# Designing a minibinder for a bacterial DUF488 protein

The target is a DUF488 domain-containing protein from bacteria.

Target sequence: MPVKTFQIGSPRGSREGLRIGAVRFLPRGVRKQDYARRDLFDVWFPVLAPSRKLLRALKNKDFTAAVRKSFFARYKKEMLASTDAKQAIELLARLGKRTDISVGCYCADEHMCHRSVLHALIRRAARKRM

Starting minibinder: MPSKQKGYSLERVKEIAREQAKKLGADRSPEMREAIDILAEGYYEGLSPYYFRGHLILDLKFAFLEGGMSEEQVREIVEEVIRELQERL

Co-folded model of the target and the binder:
């Protein structure tokens, strides 16, 4: 079963399974007990979110194509340089073969969000033999 | 080395956000006013408005939709408040 992606707050799609929020910051204005009911996520999983340092580097910048490309390259580097992130990606790749799971972030457009890079990393890990 | 402190306070960020929300009619209920403060706090904490636009819209969504505003109106409020913060901070 392939791992899927979602936008936090969108209606649940078919076979999304467990919604894993790969974000640094929790939603505000919603009580934590209401997260699942309001279609946010089931699990907060910040180990797969961009670091605070990387996110702070975006402050007061237009999110141009060049800035976005650099941000995604740096996010990929962070994930591949972290043992914890690599192990989490491997775990999700293996779990996705056994049960429905999905990874998500806040952006409406997947291509404007690190979840597209994360999804590619998980799919690559799922294709590798042990 | 650059200071980790901002050149402005959280109260200043809230002041600007509240002023702009009032101009936009986005302060008509306690829930709307609280949502604007949450937006200001997010901006103060360093959430990039360009990267985190979906998060900021989500933060305001339930208070403002319950107040009779559309999702497009919520987006517009978020964008106008953020623009004002960027101009004045």
């Amino acid at each position: 079963m392939p791992v899927k992606t979602f936008q936090i707050g969108s209606p649940r799609g078919s076979r999304e399974g467990l919604r894993i929020g790969a974000v640094r910051f929790l939603p505000r204005g919603v009580r934590k007990q209401d997260y699942a009911r309001r279609d946010l996520f089931d699990v907060w999983f910040p180990v797969l979110a961009p670091s605070r340092k990387l996110l702070r580097a975006l402050k007061n910048k237009d999110f141009t194509a060049a800035v976005r490309k650099s941000f995604f390259a740096r996010y990929k580097k962070e994930m591949l340089a972290s043992t914890d992130a690599k192990q989490a990606i491997e775990l999700l790749a293996r779990l996705g073969k056994r049960t429905d799971i999905s990874v998500g972030c806040y952006c409406a457009d997947e291509h404007m969000c690190h979840r597209s890079v994360l999804h590619a990393l998980i799919r690559r890990a799922a294709r590798k033999r042990m | 080395m650059p200071s980790k402190q901002k050149g402005y306070s959280l109260e200043r960020v809230k002041e600007i956000a509240r002023e702009q929300a009032k101009k936009l009619g986005a302060d008509r209920s306690p829930e709307m006013r609280e949502a604007i403060d949450i937006l200001a706090e997010g901006y103060y904490e360093g959430l990039s408005p360009y990267y985190f636009r979906g998060h900021l819209i989500l933060d305001l969504k339930f208070a403002f939709l319950e107040g009779g505003m559309s999702e497009e109106q919520v987006r517009e409020i978020v964008e106008e408040v953020i623009r004002e913060l960027q101009e004045r901070l």

All structures and effects on binding described here are computed predictions, and none has been tested by experiment.

## Around the target's Arg28 and Arg38

Let's begin with G42D, in the binder's second helix, where Gly42 only grazes the target's Arg28. The mutant ranks better than the starting design and becomes the incumbent, the design to beat. Asp42 forms a salt bridge with Arg28, and that probably explains the gain: a position with no side chain now offers a negative charge to a nearby arginine.

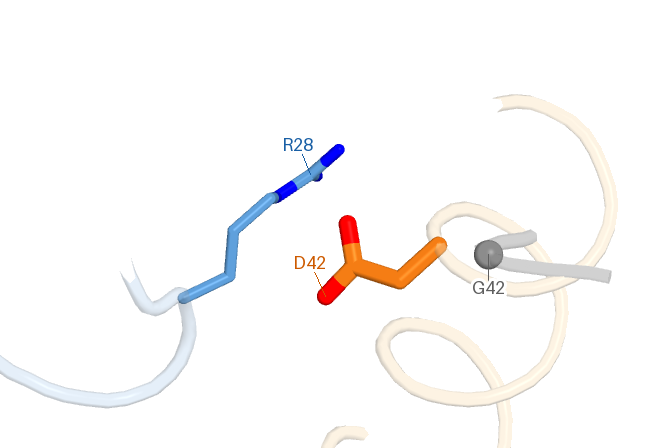
G42D beside the target's Arg28, with the old side chain in gray, the new one in orange and target residues in blue. The close-ups each come from a single predicted structure, whose polar contacts are dashed; the description keeps to bonds found in a majority of the models.

Now try the same acid in the third helix, with F62D. The binder's Phe62 rests against the target's Val30 and Arg38. This mutant ranks worse, and its position on the target is too uncertain for us to read contacts. An arginine may invite an acid, but aspartate is likely a poor substitute for a ring that can cover both a valine and the arginine's hydrocarbon stem.

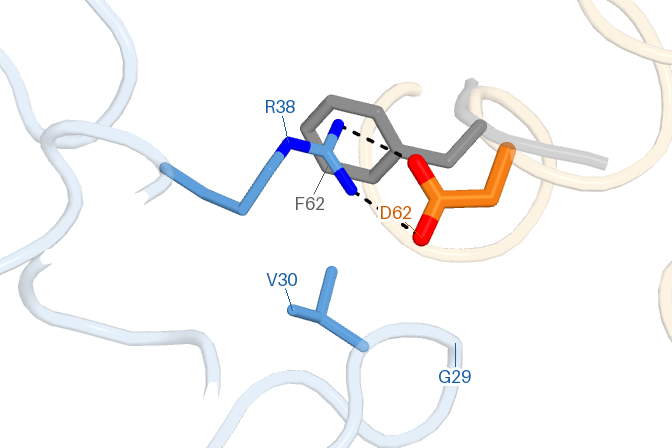
F62D with the target's Gly29, Val30 and Arg38.

One helical turn away, the binder's Asp59 hydrogen-bonds to the backbone of the target's Arg28. What does D59I do? It ranks far worse, with no reliable bound arrangement. Isoleucine's side chain cannot make that hydrogen bond, and its branching close to the backbone may also fit badly here.

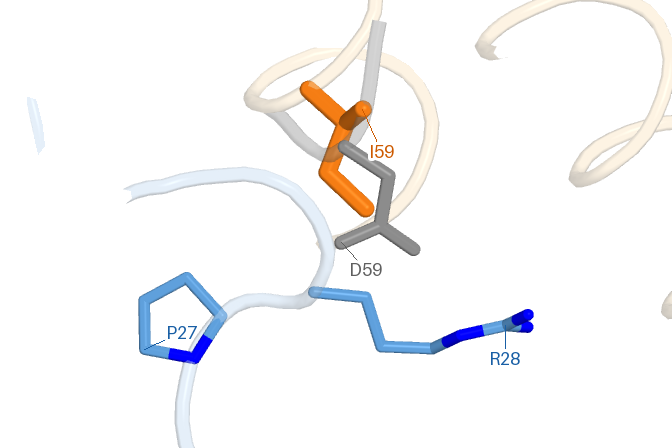
D59I with the target's Pro27 and Arg28.

E45L takes an acid out of the second helix, where in the incumbent Glu45 pairs with the target's Arg52. The ranking stays about the same, so we keep the incumbent. Leu45 finds no lasting contact, which suggests that this particular salt bridge is dispensable.

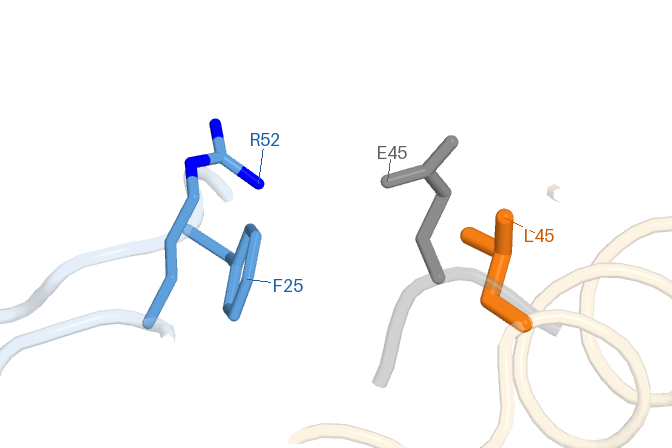
E45L with the target's Phe25 and Arg52.

With F62P we return to the binder's ring on the target's Val30 and Arg38. The mutant ranks far worse, and the modeled complex is unreliable. Proline gives up the aromatic surface and also lacks the backbone hydrogen a helix needs, so it probably disturbs the third helix itself.

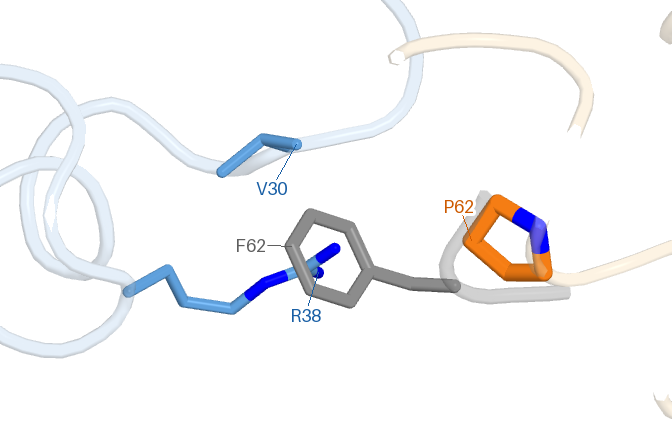
F62P with the target's Val30 and Arg38.

Next comes E45K+F52M+D59E+F62G. On the target, the binder's Glu45 pairs with Arg52, Phe52 touches Phe25 and Leu55, Asp59 bonds to the Arg28 backbone, and Phe62 covers Val30 and Arg38. The combination ranks far worse and has no convincing placement. Removing the ring at 62 is a plausible cause, given the earlier mutants, but we cannot separate it from the other replacements.

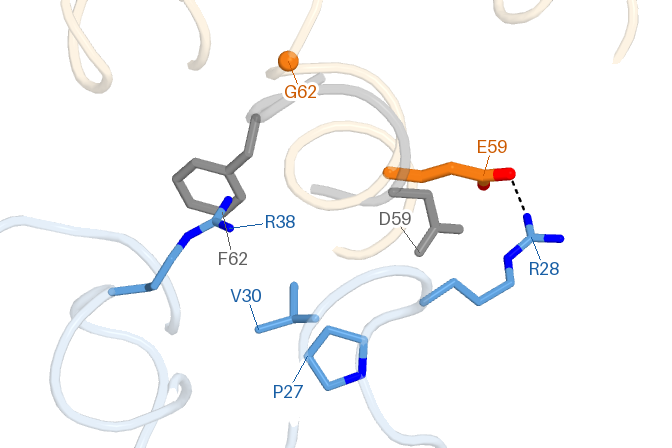
D59E and F62G with the target's Pro27, Arg28, Val30 and Arg38.

## The loops facing the target's Lys59

In a loop near the binder's N-terminus, Lys6 sits close to the target's Lys59, positive against positive. K6W ranks about level with the incumbent and is not kept. Trp6 removes the like-charge pairing and lies against Lys59, yet apparently this contact matters little.

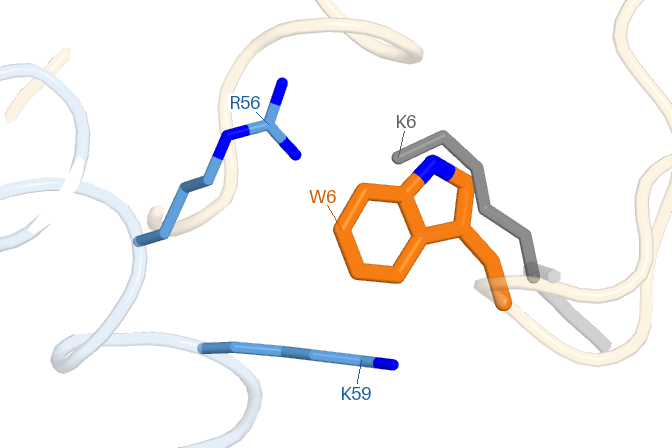
K6W near the target's Arg56 and Lys59, with the old binder superimposed on the new pose.

P49S changes the loop leading into the binder's third helix, where Pro49 has no persistent contact with the target. This mutant ranks far better, and it joins Asp42 in the new incumbent. Ser49 itself only brushes the target's Leu58, Lys61 and Phe63, so look at its neighbors. The binder's Gly46 gains a backbone-to-backbone hydrogen bond with the target's Asn60, while Leu47 settles on the target's Lys59 and Phe52 on the target's Leu58. Meanwhile the binder's Ser48 leaves that leucine, and its Lys6 is no longer near Lys59. The likely explanation is that removing proline's constraint lets the loop fit the target more closely.

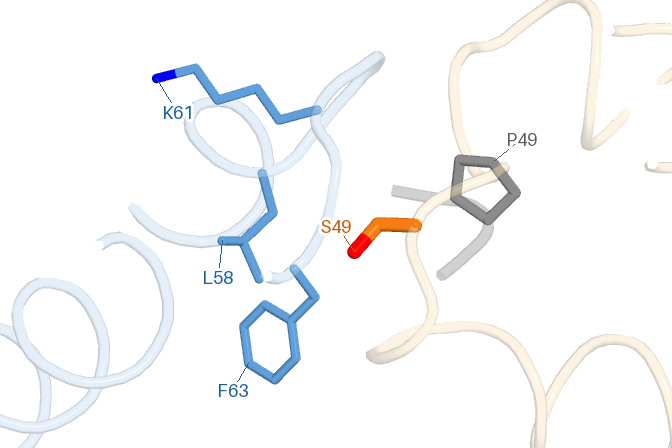
P49S with the target's Leu58, Lys61 and Phe63.

## Along the binder's third helix

Consider D42V+G46E+Y51F+H55A. The binder's Asp42 holds the salt bridge to Arg28, and Gly46 the backbone bond to Asn60. Its Tyr51 nestles among the target's Leu55, Leu58, Phe63 and Phe71 and hydrogen-bonds to His114. Its His55 touches the target's Phe25 and Tyr106 and bonds to the Leu26 backbone. The mutant ranks far worse, leaving no trustworthy complex to inspect. Stripping polar groups from 42, 51 and 55 while crowding a loop glycine's position may simply remove too much, though no single replacement can be blamed.

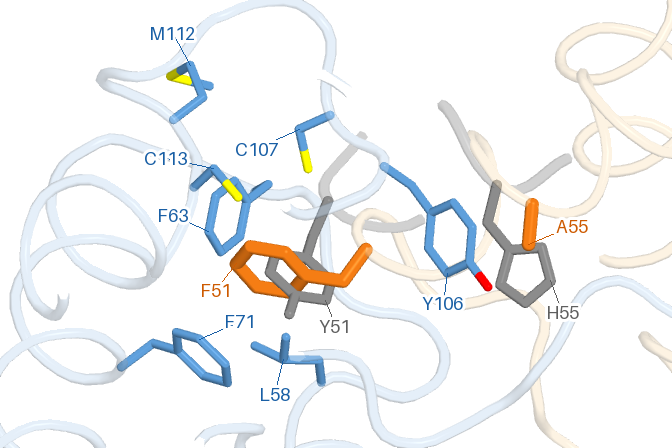
Y51F and H55A with target residues including Leu58, Phe63, Phe71 and Tyr106.

Farther along the helix, the binder's Glu66 makes a salt bridge with the target's Arg38. E66V ranks worse. Val66 has no stable contact, so the lost charge pairing is a likely cause, perhaps along with valine's modest preference for helices. Compare position 45, where giving up a salt bridge made little difference.

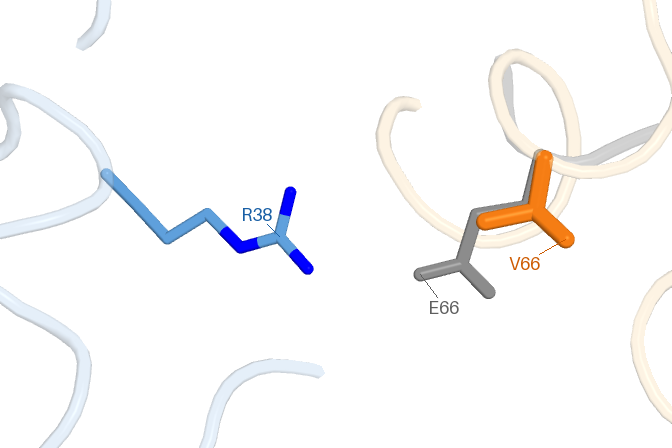
E66V beside the target's Arg38.

H55Q, on its own, replaces the binder histidine that touches the target's Phe25 and Tyr106 and bonds to the Leu26 backbone. The ranking is essentially unchanged, and the incumbent stays. Gln55 keeps only the contact with Tyr106 in this model, suggesting that the histidine ring is not essential.

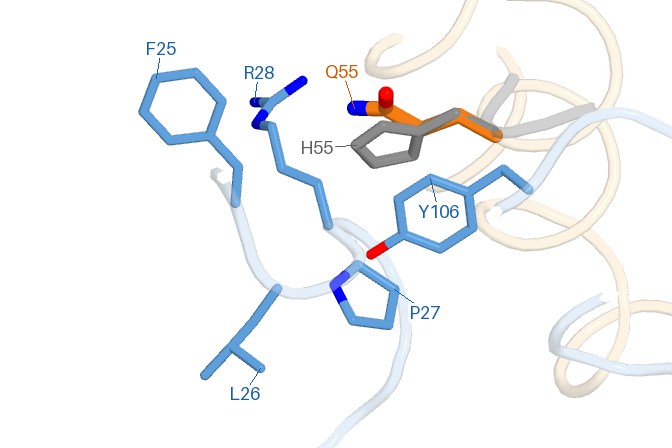
H55Q with the target's Phe25, Leu26, Pro27, Arg28 and Tyr106.

Now take K4D+D42G+E45D+D59W. The binder's Lys4 has no regular partner, and Glu45 now makes a backbone hydrogen bond with the target's Lys59. Asp42 pairs with the target's Arg28, while Asp59 lies against that arginine and bonds to its backbone. The mutant ranks worse. Asp4 remains unengaged and Asp45 keeps its bond, but Gly42 loses the salt bridge, and Trp59 retains only the packing. The binder's Tyr50 and Phe52 gain contacts, while His55 leaves the target's Phe25. Losing polar interactions with Arg28 probably outweighs the added packing, although these replacements act together.

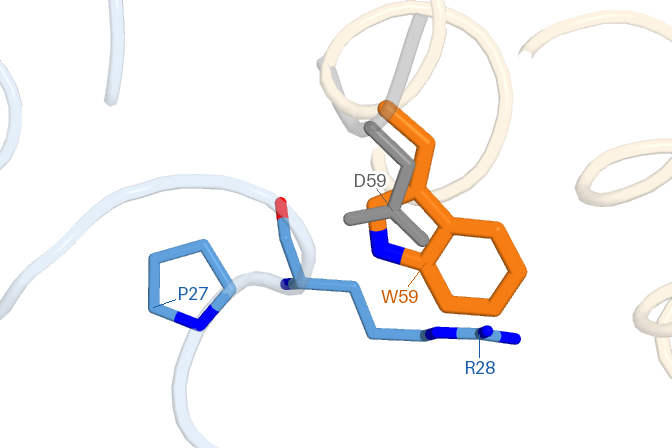
D59W with the target's Pro27 and Arg28.

In K4R+G46D+F52L+F62M, we alter the unengaged Lys4, the Gly46 that bonds to the target's Asn60, and a pair of binder rings. Phe52 rests on the target's Leu58, and Phe62 now spans Val30, Arg38 and Leu40. This mutant ranks far worse. Arg4 finds no partner, and Asp46 trades the backbone bond for a salt bridge with the target's Lys59, which the binder's Leu47 no longer touches. Leu52 shifts to the target's Leu55, and Met62 reaches only Val30. Even a further salt bridge, from the binder's Glu45 to the target's Arg56, apparently cannot make up for the altered loop and reduced packing, whose separate effects we cannot tell apart.

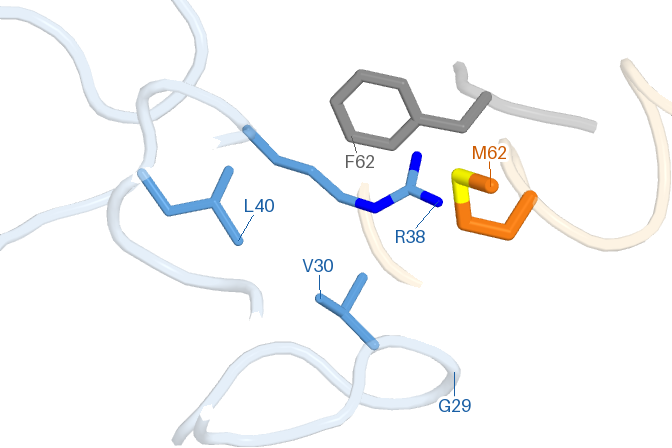
F62M with the target's Gly29, Val30, Arg38 and Leu40.

H55Q+L65E+G67T+Q86K revisits the binder's His55, with its contacts to the target's Phe25, Leu26 and Tyr106. Leu65 and Gly67 in the third helix, and Gln86 in the fourth, have no consistent target contacts. The mutant ranks better, and all four replacements enter the incumbent. This time Gln55 keeps the Leu26 backbone bond as well as touching Tyr106, while Thr67 stays out of contact. Glu65 pairs with the target's Arg38, and Lys86 with the target's Asp62. The binder's Asp59 also gains a salt bridge to Arg28, as Ile38 and Glu41 let go of that arginine. Since H55Q alone was neutral, the new charge pairs are an attractive explanation, but none has been tried in isolation.

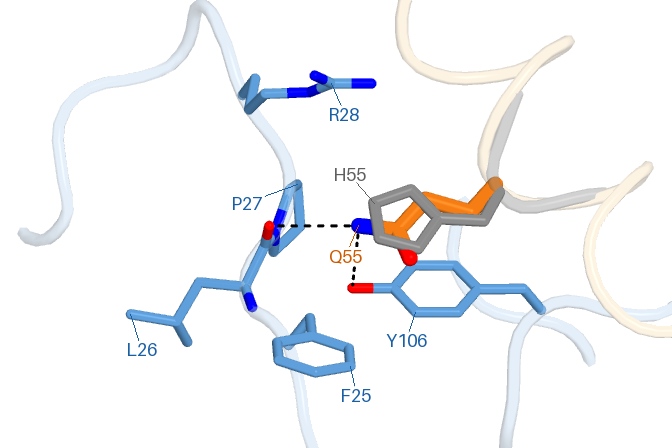
H55Q with the target's Phe25, Leu26, Pro27, Arg28 and Tyr106.

## The binder's N-terminal region

R12E reverses a charge in the binder's first helix, where Arg12 makes no sustained target contact. It ranks about the same and is not adopted. Glu12 is equally unengaged, so the charge is probably too remote to matter.

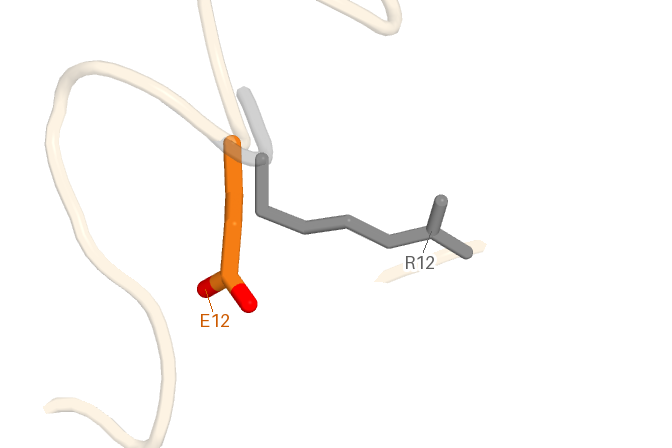
R12E, with no target residue close enough to be drawn.

P2S replaces another binder loop proline without a lasting target contact. The ranking holds roughly steady, and we keep the incumbent. Ser2 also finds no partner. Unlike position 49, this site presumably has little influence on any loop that meets the target.

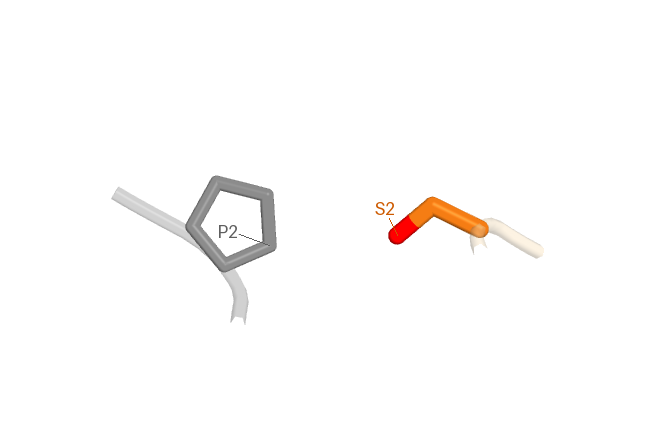
P2S, with the old binder superimposed on the new pose and no target residue close enough to be drawn.

## The central contacts and the adjoining loop

Our next mutant is E45W+Y51V+Q55L+L58I. The binder's Glu45 now just skims the target's Lys59, and Tyr51 fills its hydrophobic site while bonding to His114. The binder's Gln55 meets the target's Leu26 and Tyr106, and its Leu58 lies on Pro27, Leu40 and Tyr106. The mutant ranks far worse. Trp45 has no firm contact, and Val51 reaches only the target's Leu58 and Phe63. The binder's Leu55 touches Pro27 and Tyr106 without a hydrogen bond, while Ile58 keeps the old contacts and adds the target's Ile8. The loop also loses its hold on the target's Lys59 and Asn60. Shrinking Tyr51 is a reasonable suspect, but its effect is not isolated.

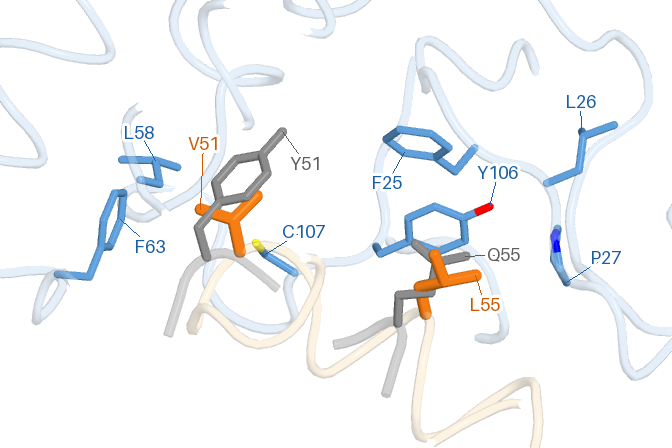
Y51V and Q55L with target residues including Leu26, Pro27, Leu58, Phe63 and Tyr106.

D42T+F52G+D59N+E65D changes the binder's Asp42 and Asp59, both paired with the target's Arg28, along with Phe52 on the target's Leu58 and Glu65 paired with Arg38. It ranks far worse, and the binder shifts on the target. Thr42 still hydrogen-bonds to Arg28, but Asn59 only grazes it, and Gly52 and the shorter Asp65 lose touch. The binder's Glu41 and Glu45 take over pairing with Arg28, while the loop contacts with the target's Lys59 and Asn60 disappear. The inference is that having acids on Arg28 is not enough when the surrounding fit is lost.

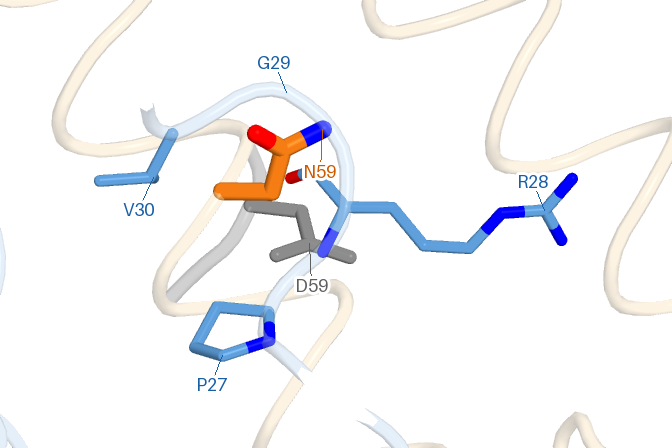
D59N with the target's Pro27, Arg28, Gly29 and Val30.

S49D puts an acid where the binder's Ser49 lightly touches the target's Lys61 and Phe63. It ranks worse, so serine stays. Asp49 presses against the target's Lys61 and Asp62 and hydrogen-bonds to the Phe63 backbone. But it also brings negative charge close to Asp62, and that repulsion probably outweighs the added contacts.

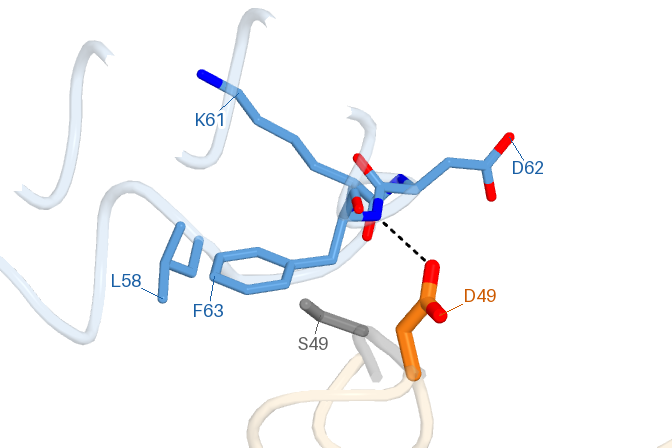
S49D with the target's Leu58, Lys61, Asp62 and Phe63.

## What this target wants from a binder

The best design overall carries G42D+P49S+H55Q+L65E+G67T+Q86K. It ranks far better than the starting design, and its interface is predicted with confidence.

Final minibinder: MPSKQKGYSLERVKEIAREQAKKLGADRSPEMREAIDILAEDYYEGLSSYYFRGQLILDLKFAFEETGMSEEQVREIVEEVIRELKERL

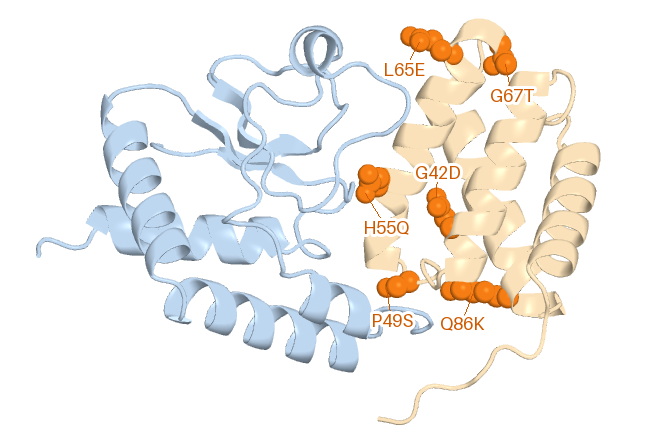
The whole final complex, with the target in pale blue, the binder in pale orange and side chains that differ from the start as orange spheres.

The predictions favor large nonpolar surfaces along the binder's third helix. Phe62 covers the target's Val30, Arg38 and Leu40, and Tyr51 fills the site formed by the target's Leu55, Leu58, Phe63 and Phe71 while bonding to His114. The binder's Tyr50, Phe52 and Leu58 extend this packing, though the evidence for them and for Tyr51 comes from contacts or combined replacements. Position 55 accepts histidine or glutamine, either of which can bond to the target's Leu26 backbone.

Around that core, the models favor well-placed charges: the binder's Asp42 and Asp59 at the target's Arg28, glutamates at 65 and 66 toward Arg38, and possibly Lys86 opposite the target's Asp62. They also favor a small, uncharged serine at binder position 49, with Gly46 and Leu47 fitting against the target's Asn60 and Lys59.

In the binder, the predictions argue against proline or aspartate at 49 or 62, isoleucine at 59 and valine at 66. The single replacements tried at 2, 6, 12 and 45 make little difference, so the positions to protect are those that hold the target's arginines, fill its hydrophobic patches and shape the loop into the third helix.